Q: The target is an RRM domain-containing protein: LASTIVQVTNLSSAVSSEQMRTLFAFLGDIEELRLYPPDNTPLSFSSKVCYVKYREPSSVGVAQHLTNTVFIDRALIVVPCFLQPTVL

The starting binder is a nanobody: QVKLQESGGGLVQPGESLTLSCAVSVRSFSDYMVGWYRQAPGKQREMVASILSEDIILYLDSVKGRFTVSRDNTKNTVKLQMNSLKPEDTAIYYCNAGPPGSSDFLKYWGQGTQVTVSS

Folding the sequences together gives this model.
């Protein structure tokens, strides 16, 4: 079984969902993207986390190539995720 | 047909600088993610720096602050300014260009240019 979801952690507190979508869309067709905390949240955090669901499982492998590259001010950690986050 | 041609490699002393340049022959260059990878003997090829736009730039953690990637969409070139070079930066440096989507961003490569930092 292959995951279609990546968890992206150690994200800059300055990152926007638009930047995340722009970067990760180069790696495959995105079905869903969730950035936590959402854009324009009034509370600042030291880091953010993003979940990206791709159409194809192969995109999960491609996306992992970004691990240990600095985006904005922090090195990304990109790993497969087998649970889809729920937004209420 | 995408063609990539690197230049600027060479032999330098630790602490010195080099600038790599790559000419990329594509129609819609501004749509491509472009950048530099390197491969030392016996190691896997690793991303050094990649750039799509002023807002989307990636660097290998160990080169952040020393290396700067830039692109000129008028001249279809991507450059890598390498400052404070160390012996561990010794590798063949490859220019890379990838179109958006479909996992193709690793598809097109130049022939590589050798960078050697003496120890």
């Amino acid at each position: 079984l292959a995951s279609t979801i990546v968890q992206v952690t150690n994200l800059s507190s300055a990152v926007s969902s638009e930047q995340m979508r722009t970067l990760f869309a180069f790696l495959g067709d995105i079905e869903e993207l969730r950035l936590y905390p959402p854009d324009n949240t009034p509370l600042s955090f030291s880091s953010k986390v993003c979940y990206v669901k791709y159409r194809e499982p192969s995109s999960v492998g491609v996306a992992q190539h970004l691990t240990n590259t600095v985006f904005i001010d922090r090195a990304l950690i990109v790993v497969p995720c087998f649970l889809q986050p729920t937004v209420l | 047909q995408v063609k990539l041609q690197e230049s600027g490699g060479g032999l330098v002393q630790p602490g010195e600088s080099l600038t790599l340049s790559c000419a990329v022959s594509v129609r819609s260059f501004s749509d491509y993610m472009v950048g530099w990878y390197r491969q030392a003997p016996g190691k896997q090829r690793e991303m050094v720096a990649s750039i799509l736009s002023e807002d989307i730039i990636l660097y290998l953690d160990s080169v952040k602050g020393r290396f700067t990637v830039s692109r000129d969409n008028t001249k279809n070139t991507v450059k890598l300014q390498m400052n404070s070079l160390k012996p561990e930066d010794t590798a063949i440096y490859y220019c890379n260009a990838g179109p958006p989507g479909s996992s193709d961003f690793l598809k097109y490569w130049g022939q590589g240019t050798q960078v050697t930092v003496s120890s």

Where do they meet?

A: The target offers helix residues Q19, T22, L23, F26, L27, V62, H65 and L66, strand residues T69, V70, F71 and L76, and loop residues I72 and D73. The nanobody covers this largely hydrophobic surface mainly with CDR2 and CDR3. Numbering runs sequentially along each chain. All structures and outcomes here are computed predictions, and none comes from an assay.

Q: What does S103L do in CDR3?

A: It is predicted to be highly damaging. S103 only grazes target V62, and the leucine variant has no reliable pose, perhaps because the larger side chain lacks room.

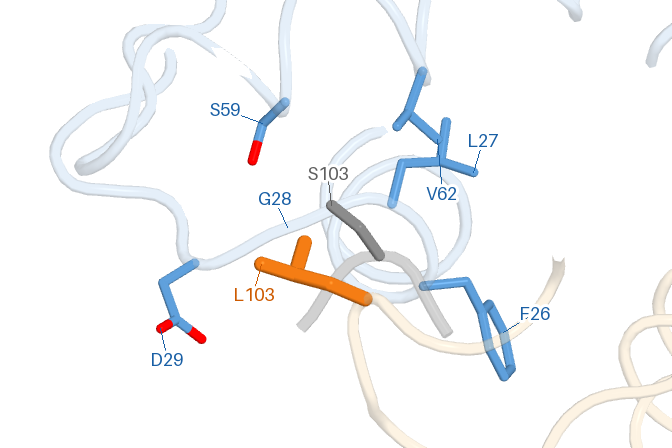
S103L near target F26, L27 and V62, with the old side chain gray, the new one orange and target residues blue. These views use one predicted model apiece and draw its polar contacts as dashes; the text goes by what most predictions agree on, which may be fewer bonds.

Q: What about Y59Q/L106R?

A: The pair is expected to enhance affinity greatly, and becomes the baseline. In CDR2, Q59 keeps the backbone hydrogen bond to target V70 and adds packing there. In CDR3, R106 rests against target H65 as leucine did, but also hydrogen-bonds to it. Either mutation could be responsible.

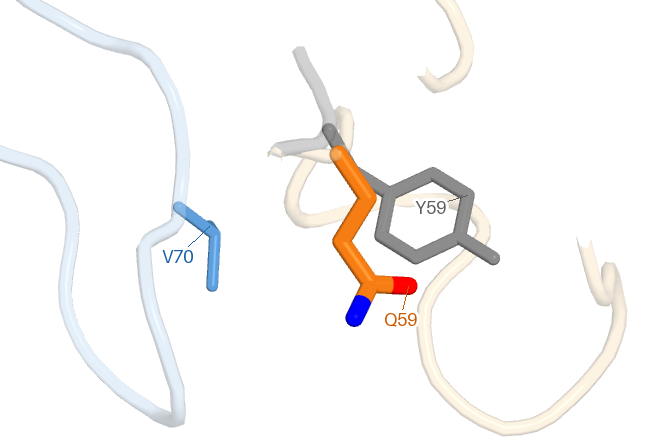
Y59Q beside target V70.

Q: And D31L/G98T?

A: This variant underperforms in silico. Position 31, in CDR1, stays at the fringe of target F26. In CDR3, T98 now presses on that ring, while binder F105 loses it and R106 loses its packing on target H65. The threonine may displace better contacts, though the mutations are not separated.

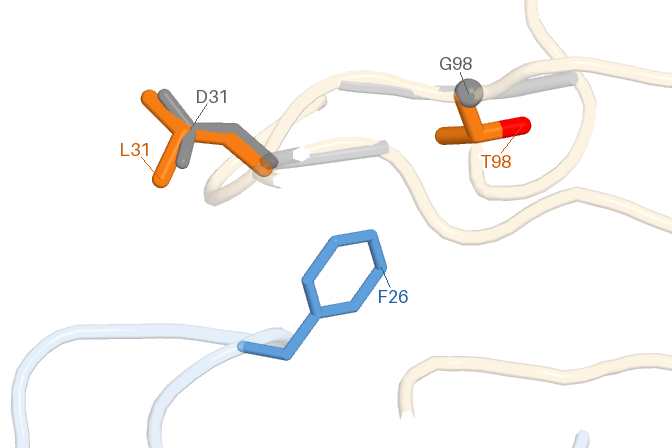
G98T and D31L with target F26.

Q: How does L52V fare in CDR2?

A: It is predicted to be tolerated, with no clear gain, so the baseline stands. The shorter valine keeps target F26 but gives up T22, while binder M33 picks up target L23, possibly compensating.

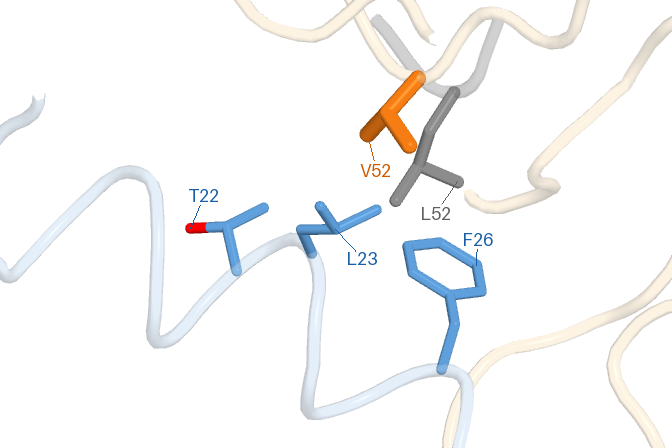
L52V with target T22, L23 and F26.

Q: What happens with I56L, also in CDR2?

A: Predicted binding is sharply diminished. I56 lies against target Q19, T22, L23 and F71. Leucine loses Q19, and binder L52 loses T22. The two side chains are isomers, so the position of the branch seems to matter.

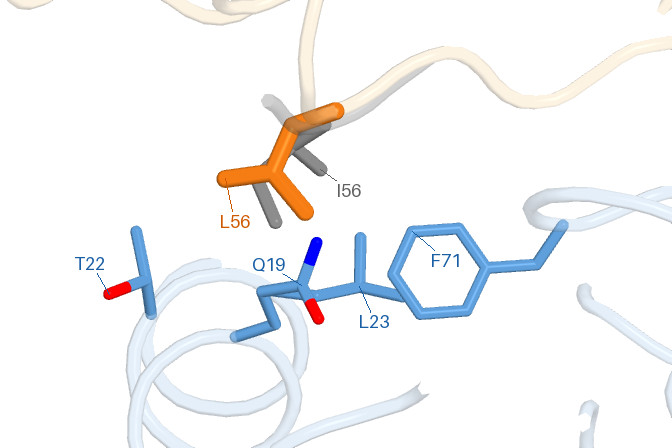
I56L among target Q19, T22, L23 and F71.

Q: And G101T/S102R in CDR3?

A: The variant is predicted to bind more weakly. R102 reaches target G28, but T101 lacks the backbone hydrogen bond glycine made to target F26, and binder F105 leaves target L66. Glycine may permit a loop shape that threonine resists, although arginine could share the blame.

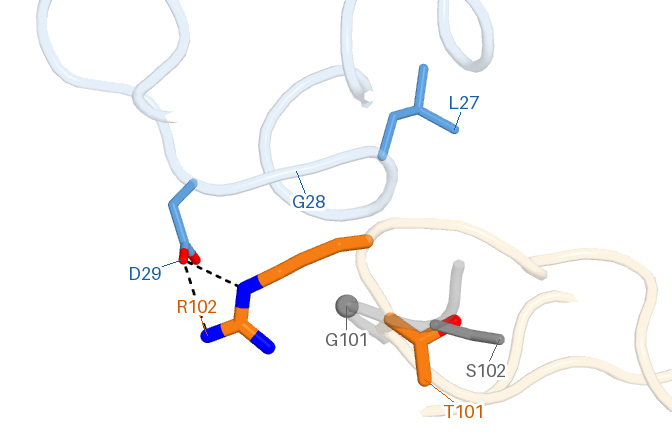
G101T/S102R near target L27, G28 and D29, with the old binder laid onto the new pose.

Q: What comes of Y32N/L58D?

A: A large reduction in affinity is expected, and no dependable pose emerges. Y32, in CDR1, only skims target F26, whereas L58, in CDR2, sits against target L23, T69 and F71. Burying a charge there is the likelier problem, though neither mutation is isolated.

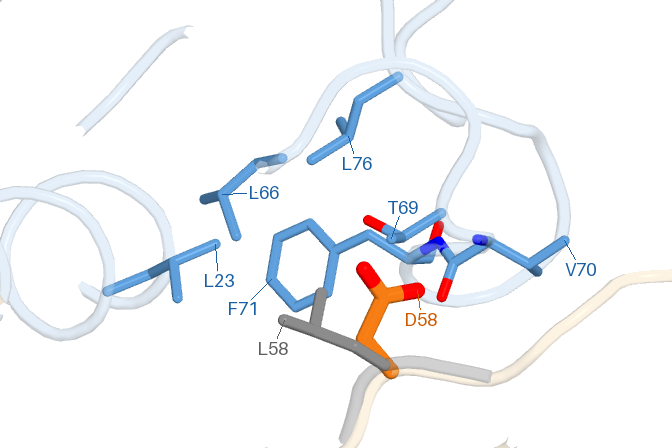
L58D near target L23, L66 and F71, with the variant laid onto the baseline pose.

Q: How about G98Y?

A: It underperforms badly in silico. Tyrosine contacts target F26, but binder F105 loses both F26 and L27, and binder L52 loses T22. As with threonine, a side chain here seems to crowd F105 away from the target.

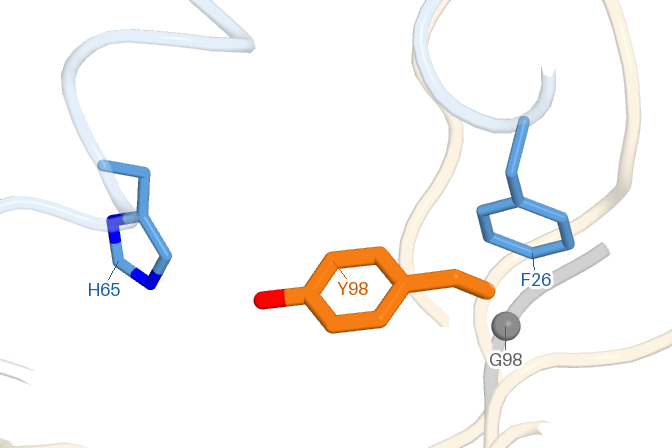
G98Y with target F26 and H65.

Q: What does L52V/P100K give?

A: The combination is predicted to be advantageous and is carried forward as the baseline. V52 again keeps target F26 and drops T22. In CDR3, K100 lies against F26 as proline did, presumably through its hydrocarbon stem. Since L52V alone was neutral, lysine probably helps, by itself or with valine, but the contacts do not show why.

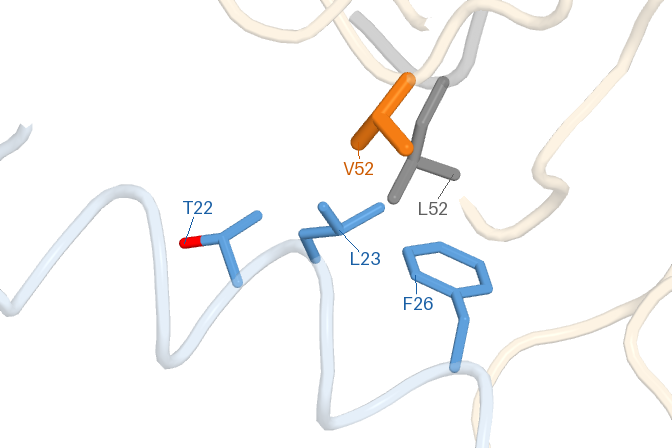
L52V with target T22, L23 and F26.

Q: And D31P/L58T?

A: Much weaker binding is predicted, with no trustworthy pose. Threonine is shorter and more polar than L58, which covers target L23, L66 and F71. Proline could also distort CDR1, even though D31 hardly meets the target.

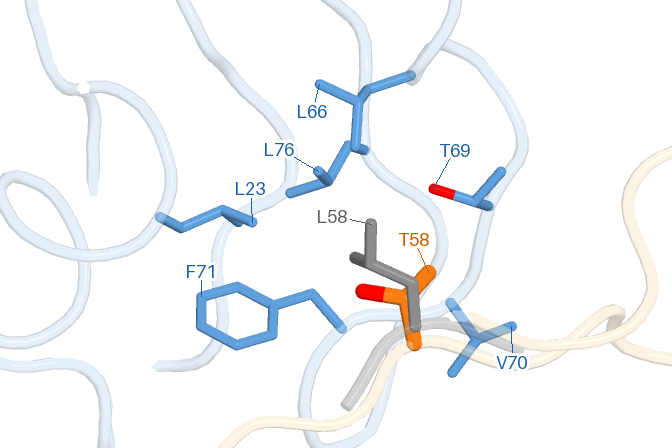
L58T near target L23, L66 and F71, with the variant laid onto the baseline pose.

Q: What is the effect of I56Y?

A: It is predicted to be severely damaging, and the model cannot place the binder with confidence. A ring probably does not fit where isoleucine nestles among target Q19, T22, L23 and F71.

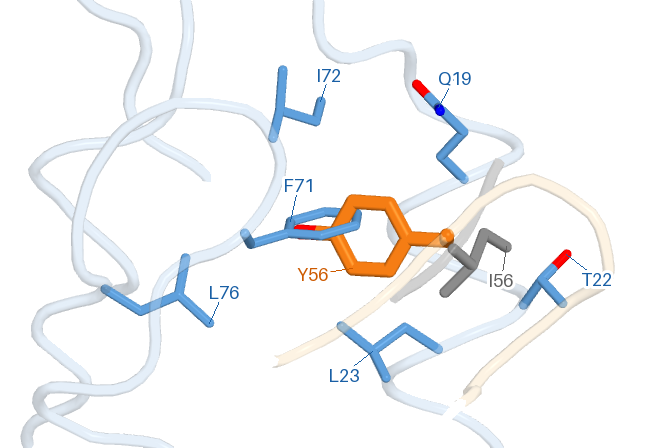
I56Y near target Q19, T22, L23 and F71, with the variant laid onto the baseline pose.

Q: And D31F?

A: Predicted affinity is essentially unchanged, and the baseline stays. Like aspartate, phenylalanine only brushes target F26, so this position seems too peripheral for added hydrophobic surface to pay.

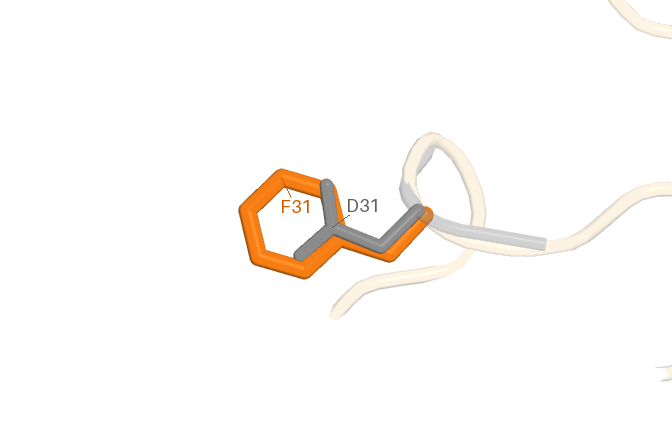
D31F, with no target residue close enough to draw.

Q: What does F105Y do in CDR3?

A: It is predicted to boost binding, and joins the baseline. Tyrosine retains the contacts with target L27, V62 and H65, adds F26, and hydrogen-bonds to H65. It appears to suit a hydrophobic patch with a polar partner at its edge.

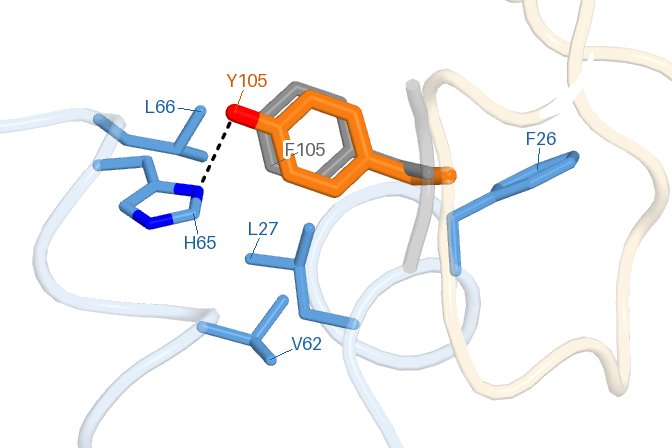
F105Y among target F26, L27, V62, H65 and L66.

Q: How does L58V/Q59Y turn out?

A: The pair is expected to reduce affinity greatly and yields no reliable pose. Valine may be too short to span target L23, L66 and F71. Tyrosine at 59 made the backbone bond to target V70 in the starting design, which casts more suspicion on valine, though the reversion may also cost something.

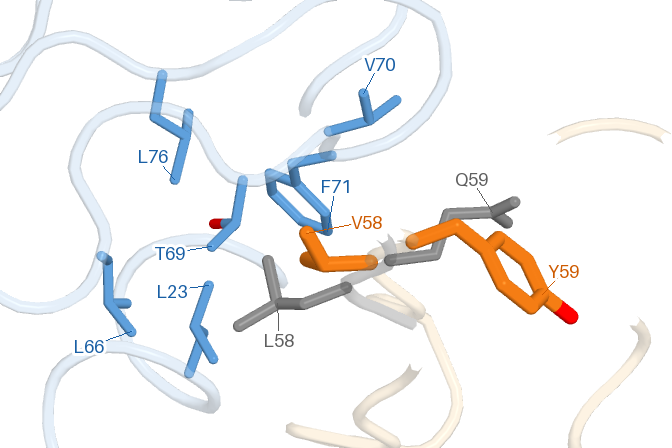
L58V/Q59Y near target L23, L66, V70 and F71, with the variant laid onto the baseline pose.

Q: What about S102K?

A: It is predicted to be tolerated, without a benefit that would change the baseline. Serine scarcely reaches target F26, and lysine finds no lasting partner. Binder K100 gains target A25 to little apparent effect.

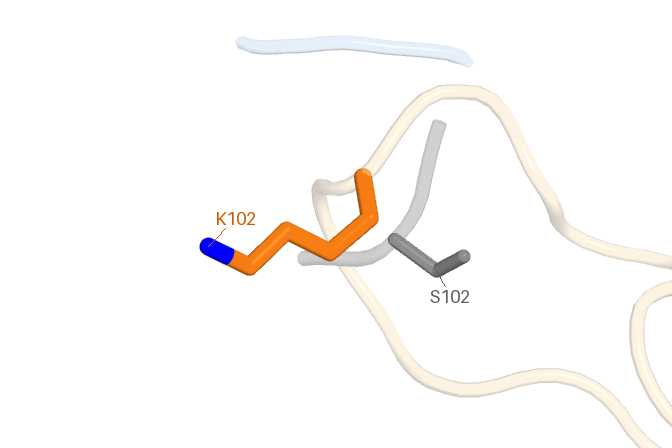
S102K, with no target residue close enough to draw.

Q: And I56S/L58V?

A: This variant underperforms heavily in silico, with its placement uncertain. Both original side chains cover target L23 and F71, so shrinking them together probably strips away much of the hydrophobic contact. Their separate costs are unknown.

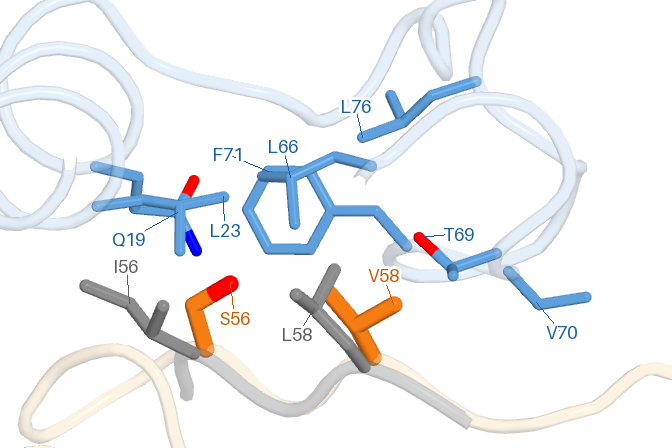
I56S/L58V near target Q19, L23, L66 and F71, with the variant laid onto the baseline pose.

Q: What happens with D31S/R106L?

A: The mutations are predicted to diminish binding. S31 remains marginal to target F26. Leucine at 106 loses the hydrogen bond and most of the contact with target H65, and binder Y105 also stops packing there. Given that D31F was neutral, losing arginine is the likelier cause.

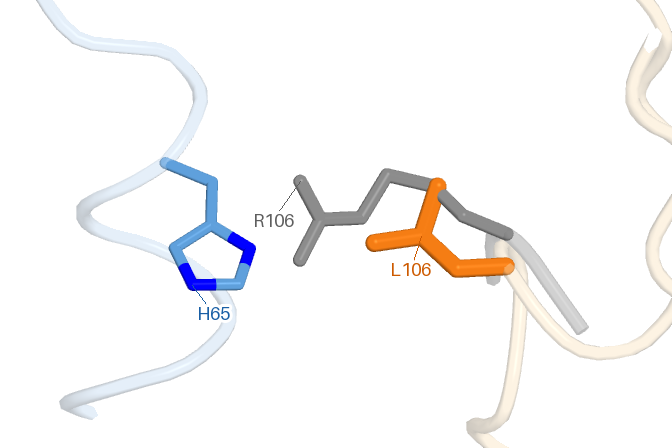
R106L beside target H65.

Q: And V52T/S102Y?

A: The variant is predicted to bind far more weakly, and has no convincing pose. Threonine resembles valine in shape but would bring a hydroxyl to the ring of target F26. Position 102 accepted lysine, yet tyrosine could still disturb CDR3, so the cause is unresolved.

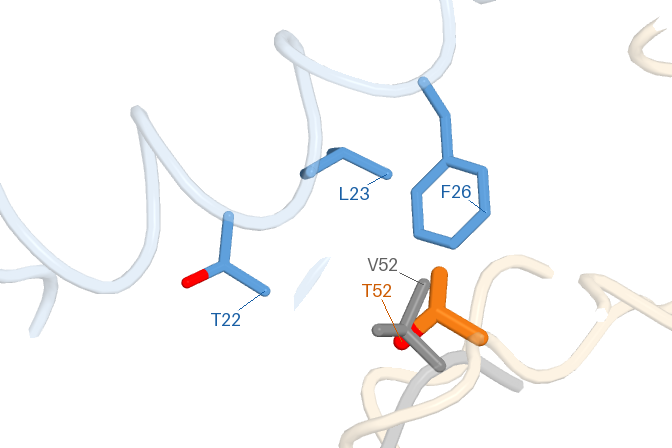
V52T with target T22, L23 and F26.

Q: Which design is best overall?

A: The one carrying L52V/Y59Q/P100K/F105Y/R106 in place of L106, that is, the baseline reached with F105Y. It has a confident pose and is predicted to bind far more tightly than the start. Its sequence is: QVKLQESGGGLVQPGESLTLSCAVSVRSFSDYMVGWYRQAPGKQREMVASIVSEDIILQLDSVKGRFTVSRDNTKNTVKLQMNSLKPEDTAIYYCNAGPKGSSDYRKYWGQGTQVTVSS

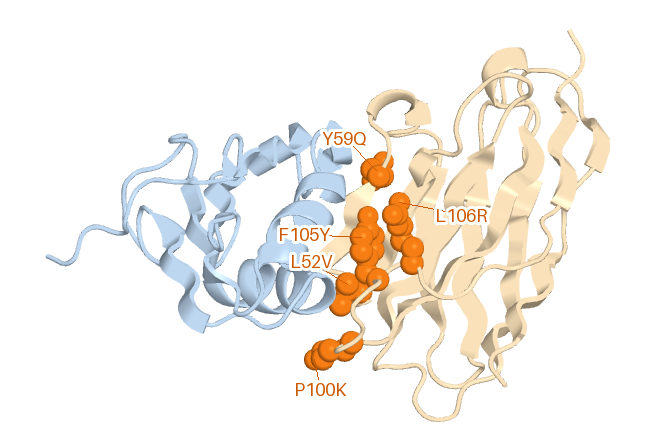
The final complex, with the target pale blue, the binder pale orange and side chains that differ from the start as orange spheres.

Q: What does this target want from a binder?

A: The predictions favor closely fitted aliphatic side chains over target L23 and F71: isoleucine at binder position 56 and leucine at 58. Both replacements tried alone at 56 fare much worse, as does every variant altering 58, although always alongside another mutation. Target F26 is covered by binder M33, leucine or valine at 52, K100 and Y105. Target H65 suits side chains that both pack and hydrogen-bond, namely Y105 and R106, while the backbone of binder Q59 pairs with target V70.

The predictions argue against bulk at binder positions 98 and 103 and, less certainly, against replacing G101 or putting polar groups at 52 and 58. Peripheral positions 31 and 102 show no gain from the substitutions tried.